Review of a nanobody design against a calponin-homology domain protein

The target is a calponin-homology (CH) domain-containing protein from Durocryptodira, and the sequence used may be just one domain of it. The site is a patch of helices and neighbouring loops that mixes nonpolar side chains with charged ones, mostly acidic.

Target sequence: PPKEKPKRPALDRRELTRPRLAPRAQSRKALVEKFGGAASGPAPNIKKTGGTNTIKNMLLEWCRAKTRGYEHVDIQNFSSSWSSGLAFCALIHKFFPDAFDYAALDPANRRENFALAFATAEQHADCAPLLEVEDMVRMSVPDSKCVYTYVQELYRSLVDKGLVKTKKK

Starting nanobody (VHH): EVQLVESGGGVVQPGGSLRLSCAASGFTFDILVMYWYRQAAGIERELIASIMRGGSTNYVDSVKGRFTISRDNSENTMYLQMNSLRAEDTGLYYCAAIPLRSTYGEIYWGQGTLVTVSS

Computed backbone of the complex, before any changes:
């Protein structure tokens, strides 16, 4: 695999394991609240209504393509399709198949699925942890704007890592 | 305080074996998944093996068939049995853990234990 800068060994992790809120956690909550409340405003980076829907649909199709063949996953939207947490796990596992055993996961274990997915994406893709496990577990169906925002961040992080190729010349 | 402490590193000849341990202490909660990473000179740290609370394992291709990861959930201890060691296995070996109740993507790291495979 290409050489990317992983997180520094134990020293950096020890600072994160201390019982305190990291600035990243504060930023994560602010970002989720900001985008979660954007029902009346432009959510993506394009202000045209048609452009916004087209970008959202392209991202949905990308998610569907990347999770093809994953058991218990049939992504049809950015809400109910993500309720078990396995859609997040499958998408992330597609890019980091050695990080965990997808076949061992159970759609009923929602807390475990969300925790595994978000931690794996942050550790391996440097994807900002925009969603909290407790918020996802508390709601039976996740908020579509929150899921869309997270998946956009994941996509962007994977592009930055060179794991997703953009076809623009 | 929550700690991960690796042990078992050392110097070994090619073809030899070592068994690494990672003891988790100070945890008041279950550990969802544990990992072994390694970092060789001039190379970024890489994941080599994982083991989930239920015992399911995963390995990168370069260690499959030679390394075996296992865990004792009652002792919160993980092991890495390394057989048929090669010079390319030389490096610092870190354990890492994700707790079951990871609200903010918390991951815990050990300090690393050095493995040197010298001819």
């Amino acid at each position: 695999p290409p050489k990317e800068k992983p997180k520094r060994p134990a020293l950096d992790r020890r600072e994160l394991t201390r019982p305190r809120l990291a600035p990243r956690a504060q930023s994560r909550k602010a970002l989720v609240e900001k985008f979660g409340g954007a029902a009346s405003g432009p959510a993506p980076n394009i202000k045209k209504t048609g452009g916004t829907n087209t970008i959202k649909n392209m991202l949905l199709e990308w998610c569907r393509a990347k999770t093809r063949g994953y058991e218990h996953v049939d992504i049809q939207n950015f809400s109910s399709s993500w309720s078990s947490g396995l859609a997040f796990c499958a998408l992330i596992h597609k890019f980091f198949p050695d990080a965990f055993d997808y076949a061992a996961l159970d759609p009923a274990n929602r807390r475990e699925n969300f925790a595994l997915a978000f931690a794996t994406a942050e550790q391996h893709a440097d994807c900002a942890p925009l969603l909290e496990v407790e918020d996802m577990v508390r709601m039976s169906v996740p908020d579509s704007k929150c899921v869309y925002t997270y998946v956009q961040e994941l996509y962007r992080s994977l592009v930055d890592k060179g794991l997703v190729k953009t076809k623009k010349k | 305080e929550v700690q991960l402490v690796e042990s078992g590193g050392g110097v070994v000849q090619p073809g030899g074996s070592l068994r690494l341990s990672c003891a988790a202490s100070g945890f008041t909660f279950d550990i969802l998944v544990m990992y072994w990473y390694r970092q060789a000179a001039g190379i970024e740290r890489e994941l080599i093996a994982s083991i989930m609370r239920g015992g399911s394992t995963n390995y990168v291709d370069s260690v499959k068939g030679r390394f075996t990861i296992s865990r004792d959930n009652s002792e919160n201890t993980m092991y890495l049995q390394m057989n048929s060691l090669r010079a390319e296995d030389t490096g610092l070996y870190y354990c890492a853990a994700i707790p079951l109740r990871s609200t903010y993507g918390e991951i815990y790291w050990g300090q690393g234990t050095l493995v040197t495979v010298s001819s």

Numbering runs sequentially along each chain and follows no antibody scheme. Every structure and binding outcome here is computed, and none is an experimental measurement.

At the start, the binder's CDR1 and CDR3 lie against the helical stretch from target E112 to Q123. CDR2 meets the loop from target P97 to D101 and also reaches E112, while the framework contacts target H124 and the target's N-terminal segment. Each variant is built on the best design so far, called the incumbent, and compared with it. Swaps always refer to binder residues.

The binder with Y35->N in CDR1 is predicted to underperform the incumbent by a wide margin. The tyrosine only grazes target A99, L116 and T120, yet with asparagine the binder cannot be placed reliably. Such light contacts do not explain the loss, though the ring may fill space or support the binder's own fold in a way a small polar amide cannot.

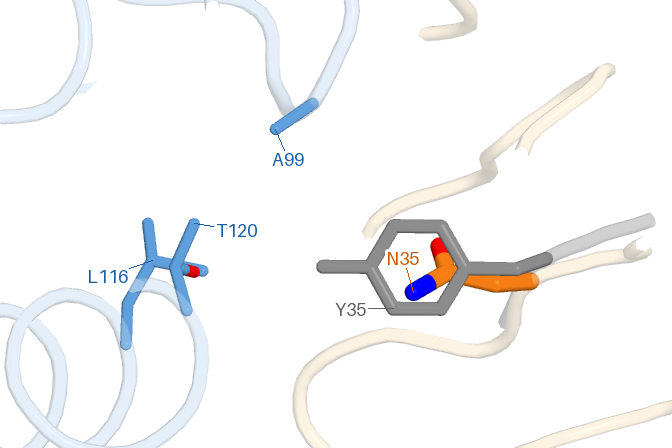
Y35->N is shown with the old side chain in gray, the new one in orange, and target A99, L116 and T120 in blue. Each close-up shows one of several predicted models, with close polar atoms joined by dashes; the discussion ignores those that don't recur across predictions.

For the binder carrying V33->L in CDR1, modelled association with the target is strongly disfavored relative to the incumbent. Valine makes marginal contact with target L116, and the leucine variant has no dependable pose. Both are nonpolar, so the likely difficulty is shape: leucine is longer and lacks valine's branch next to the backbone.

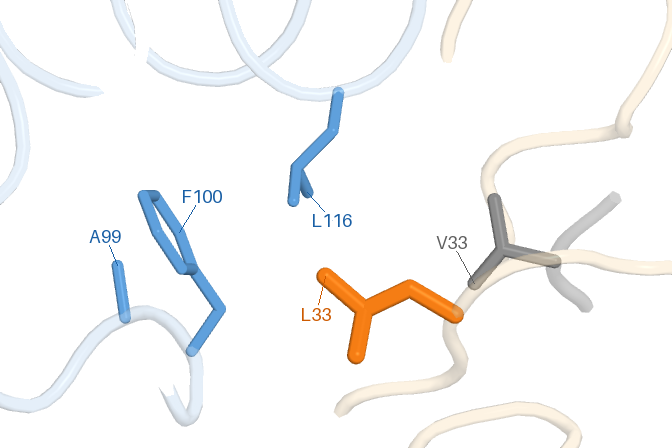
V33->L is shown with target A99, F100 and L116.

L32->H in CDR1 is predicted to render the binder much less potent at binding the target. Leucine rests against target E112 and L116, whereas histidine leaves the binding mode uncertain. A flat, polar ring is probably a poor substitute against a leucine and the carbon stem of a glutamate.

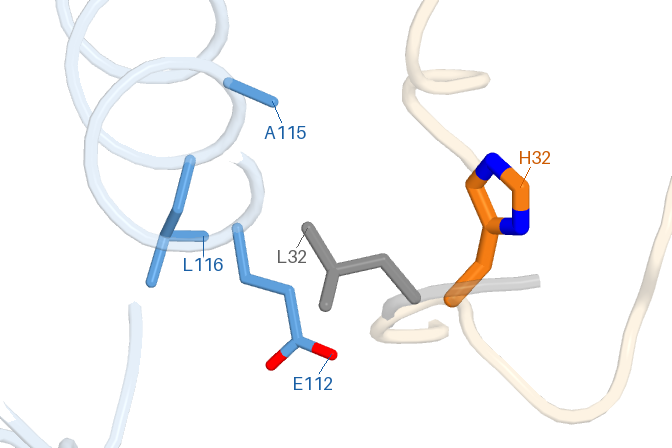
L32->H is shown with target E112, A115 and L116, with the variant laid onto the earlier pose.

The binder with G105->R and I107->V, both in CDR3, falls far behind the incumbent in the predictions. Binder G105 skims target A119 and E122, and binder I107 lies against target Q123. No trustworthy complex emerges for the variant. Arginine could crowd the loop and valine could give up some packing, but their effects cannot be separated here.

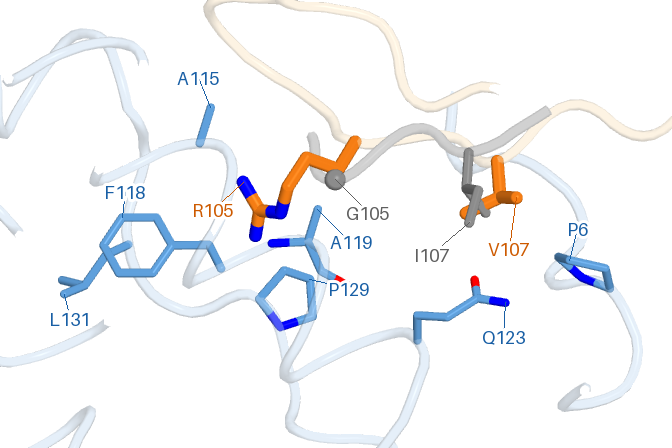
G105->R and I107->V are shown with target residues including F118, A119, Q123 and P129.

With G105->I alone, computed association is again heavily disfavored. Glycine's light contact with target A119 and E122 gives way to an unresolved pose. Both variants that enlarge this position fare badly, which suggests that CDR3 needs either very little bulk here or a backbone shape that glycine adopts most easily.

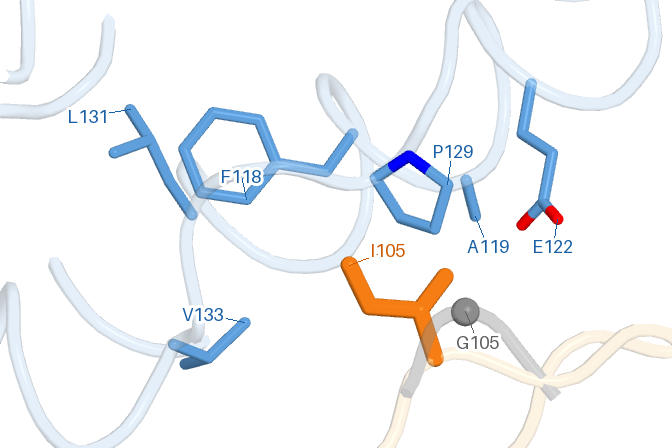
G105->I is shown with target residues including F118, A119 and E122.

I107->N in CDR3 lowers the binder's predicted potency. Isoleucine offers a nonpolar surface to target Q123. Asparagine could in principle hydrogen bond with that glutamine, but there is no reliable pose to support such a pairing, and nonpolar packing seems the more useful role.

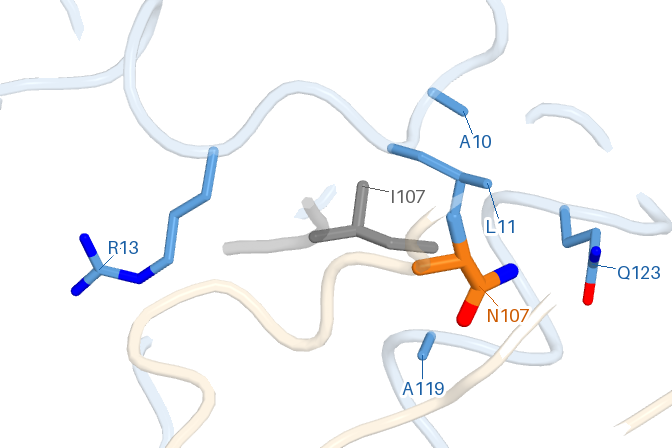
I107->N is shown with target residues including R13, A119 and Q123.

The binder with N58->K in CDR2 and I107->E in CDR3 is expected to bind far more weakly than the incumbent. Binder N58 hydrogen bonds to the backbone of target P97 and D98, and binder I107 meets target Q123. The variant cannot be positioned with confidence. Lost hydrogen bonds or an added acid near an acidic surface could each contribute, and neither swap can take the blame alone.

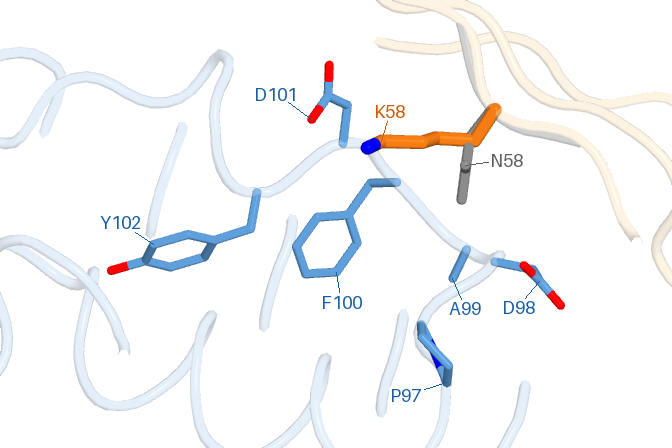
N58->K is shown with target P97 through Y102, with the variant laid onto the earlier pose.

For the binder carrying S56->A in CDR2, predicted association is far less favorable than the incumbent's. Serine sits against target D101 and hydrogen bonds to it, while the alanine variant finds no convincing placement. The swap removes only a hydroxyl, so that bond probably helps anchor CDR2 to the target loop.

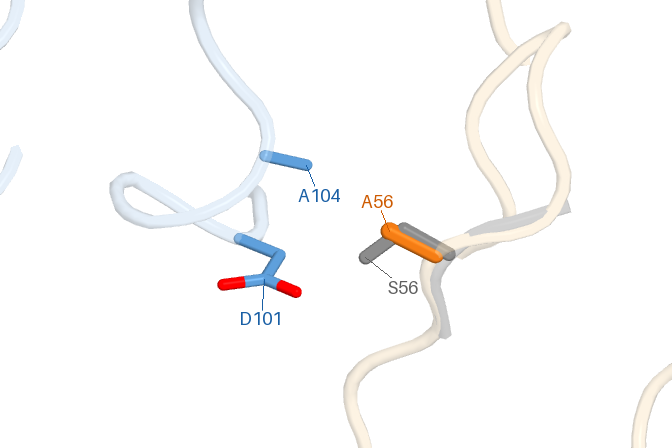
S56->A is shown with target D101 and A104, with the variant laid onto the earlier pose.

I98->L with Y104->R, both in CDR3, is predicted to render the binder more potent, and this variant replaces the starting design as the incumbent. Leucine keeps isoleucine's contact with target A119 and adds L116. Arginine stays against target E132 but gives up tyrosine's contacts with target A25 and R28. The pose shifts, bringing binder I107 onto target A119. Fuller coverage of the helix and a positive charge near a glutamate are both plausible benefits, but the gain belongs to the pair.

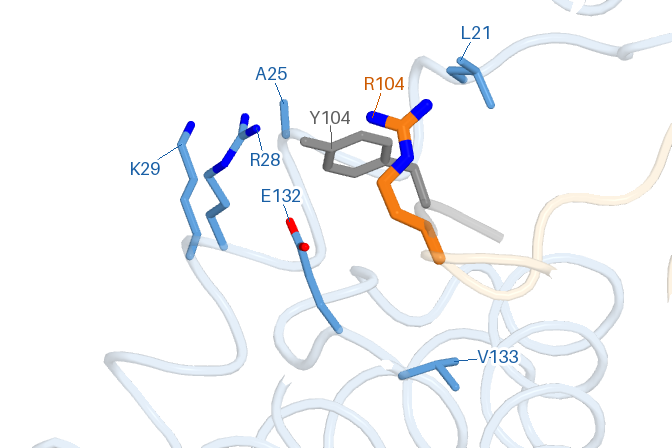
Y104->R is shown with target residues including A25, R28 and E132.

The binder with L32->I in CDR1 is predicted to outbind the incumbent, and the swap is carried forward. Either side chain contacts target E112, so the local contacts do not explain the gain. The binder does resettle, and its R104 now also lies against target P129. Moving the side chain's branch may adjust the seating of the whole interface.

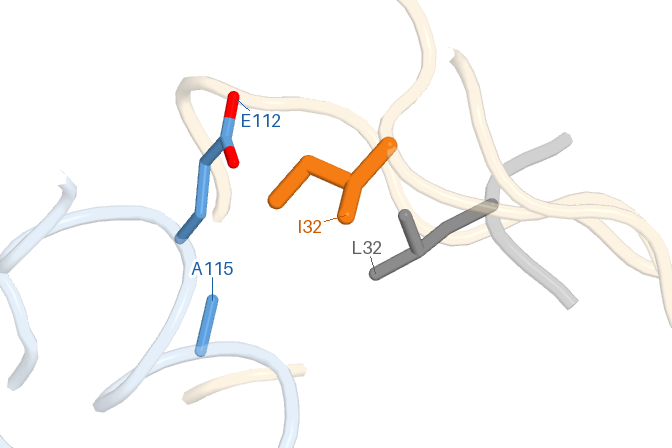
L32->I is shown with target E112 and A115.

For the binder carrying Y108->L in CDR3, modelled association is on par with the incumbent, which stays. Tyrosine only brushes target P2, and leucine has no persistent partner. Binder R104 gains a hydrogen bond to the backbone of target P129 without a net benefit. Binder position 108 appears peripheral in this pose.

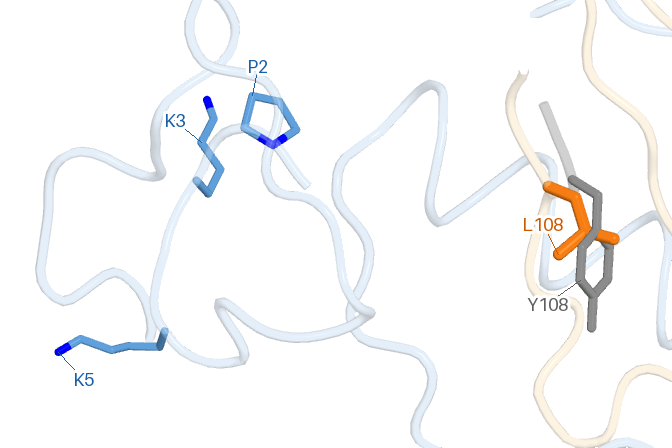
Y108->L is shown with target P2, K3 and K5.

L98->I with R104->Y, restoring the original CDR3, leaves predicted potency about the same, so the incumbent keeps L98 and R104. Both isomers at binder position 98 cover target A115, L116 and A119. Tyrosine trades arginine's salt bridge with target E132 for a hydrogen bond and adds contact with target L131. As the pose moves, binder Y35 bonds to the backbone of target A99 and binder T103 meets target E132. In exchange, binder N58 leaves target F100, and binder I107 leaves target A119 and Q123. These changes seem to cancel, suggesting that the earlier advantage of L98 with R104 fades once binder I32 is present.

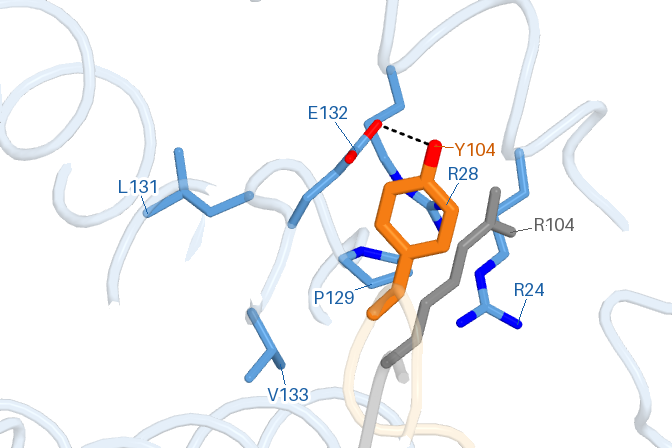
R104->Y is shown with target residues including P129, L131 and E132.

The binder with N58->Y in CDR2 is computed to underperform the incumbent. Asparagine hydrogen bonds to the backbone of target P97 and lies against D98 and F100. Tyrosine retains only the contact with target D98, in a displaced pose that brings binder T103 against target E132. A compact amide probably suits the edge of this target loop better than a long aromatic side chain.

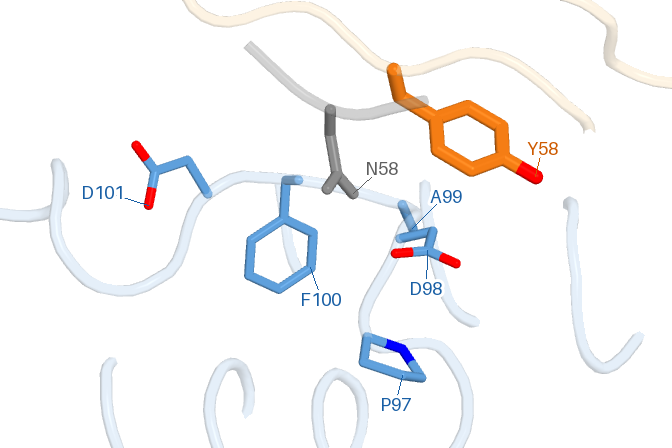
N58->Y is shown with target P97 through D101.

For the binder carrying S50->V in CDR2, predicted association is favored over the incumbent, and the variant takes its place. Serine makes glancing contact with target A99, and valine is just as lightly engaged with target D98 and A99. The clearer change is nearby, where binder M52 takes over from binder N58 against target F100. Valine may therefore act indirectly, by firming up its strand or changing how CDR2 presents its side chains.

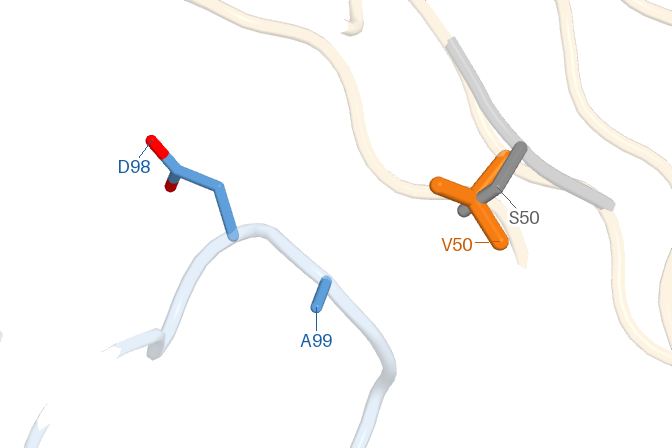
S50->V is shown with target D98 and A99, with the old binder laid onto the new pose.

S102->W in CDR3 makes the binder less potent in the model. Serine scarcely reaches target A115 and V133, whereas tryptophan lies against target E134, and its backbone hydrogen bonds to target R111 and to the backbone of E134. The binder shifts, however, and its L98 loses target A115. The altered seating seems to cost more than the new contacts return, even though binder R101 moves away from the like charge of target R111.

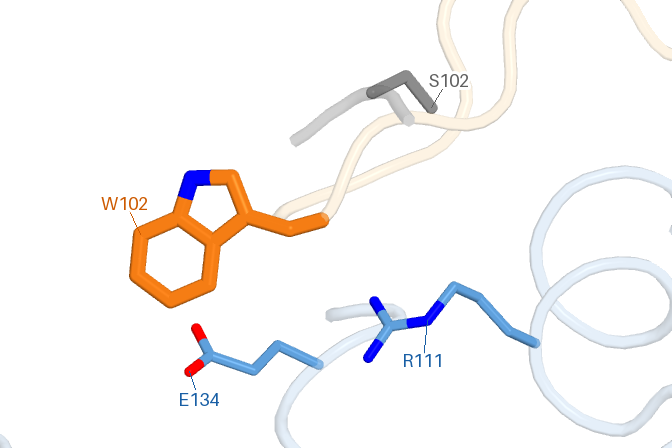
S102->W is shown with target R111 and E134, with the old binder laid onto the new pose.

The binder with R53->E in CDR2 is predicted to bind far more poorly than the incumbent. Arginine forms a salt bridge with target E112. Glutamate holds no lasting contact, and the pose changes. The likely cause is that reversing the charge turns an attraction into a repulsion.

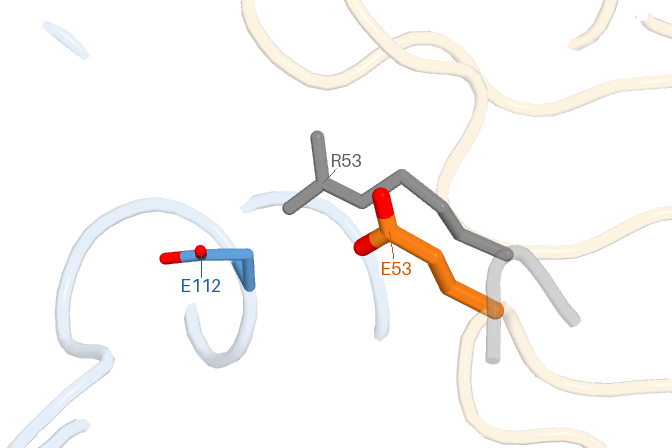
R53->E is shown with target E112.

For the binder carrying I32->Q in CDR1, computed association is sharply disfavored relative to the incumbent. Isoleucine leans on target E112, and glutamine yields no well-defined complex. Together with the histidine result, this suggests that the position needs an aliphatic side chain even though its target neighbour is charged.

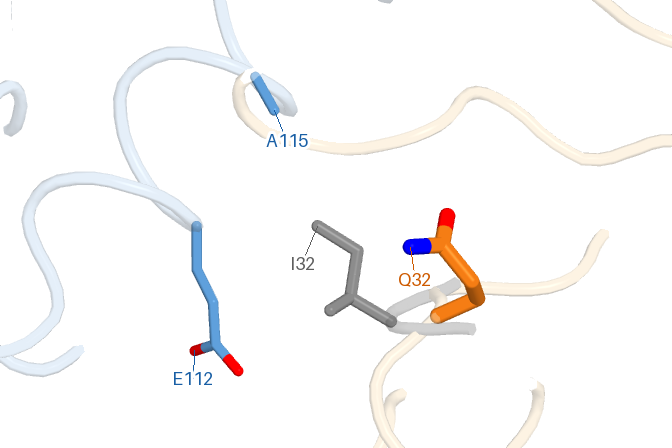
I32->Q is shown with target E112 and A115, with the variant laid onto the earlier pose.

L100->I with S102->L, both in CDR3, is expected to render the binder less potent. Isoleucine preserves the contacts with target R111 and E112, while the new leucine exchanges serine's faint contacts with target A115 and V133 for faint ones with R111 and E134. As with S102->W, the pose shifts, binder L98 loses target A115, and binder R101 parts from target R111. The resemblance points toward bulk at binder position 102, although L100->I may also contribute.

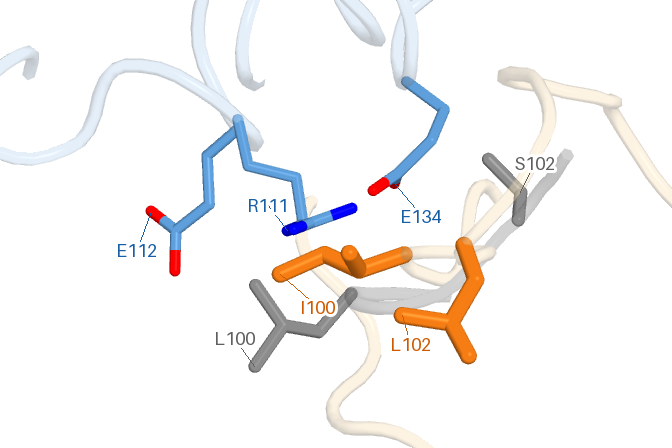
L100->I and S102->L are shown with target R111, E112 and E134, with the old binder laid onto the new pose.

The best design overall carries L32->I, S50->V, I98->L and Y104->R. It is predicted to bind far better than the starting nanobody, and its interface is modelled with confidence.

Final sequence: EVQLVESGGGVVQPGGSLRLSCAASGFTFDIIVMYWYRQAAGIERELIAVIMRGGSTNYVDSVKGRFTISRDNSENTMYLQMNSLRAEDTGLYYCAALPLRSTRGEIYWGQGTLVTVSS

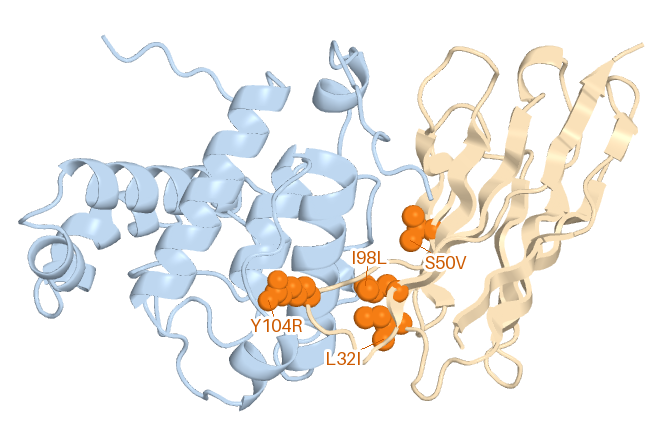
The whole final complex is shown with the target in pale blue, the binder in pale orange, and the side chains that differ from the start as orange spheres.

Against this target, the predictions favor aliphatic side chains along the helical face. Binder I32 and L100 sit at target E112, binder L98 covers target A115, L116 and A119, and binder I107 meets target A119 and Q123. Isoleucine is the best residue tried at binder position 32, and with it in place, L98 with R104 and I98 with Y104 serve about equally. Framework residues Y37, L47 and W109 extend the binder's contact around target Q123 and H124, though no swap tests them.

Around that packing, the predictions favor partners for the target's acids: an arginine at binder position 53 for target E112, a hydroxyl at 56 for target D101, and a salt bridge or hydrogen bond from 104 to target E132. Facing the target loop around D98, they prefer valine to serine at binder position 50 and asparagine to tyrosine at 58.

The predictions argue against polar replacements at binder positions 32 and 107, an acid at 53, and added bulk at 102 or 105. They also favor keeping binder V33 and Y35, which, like G105, make little contact with the target yet fare badly with the replacements tried.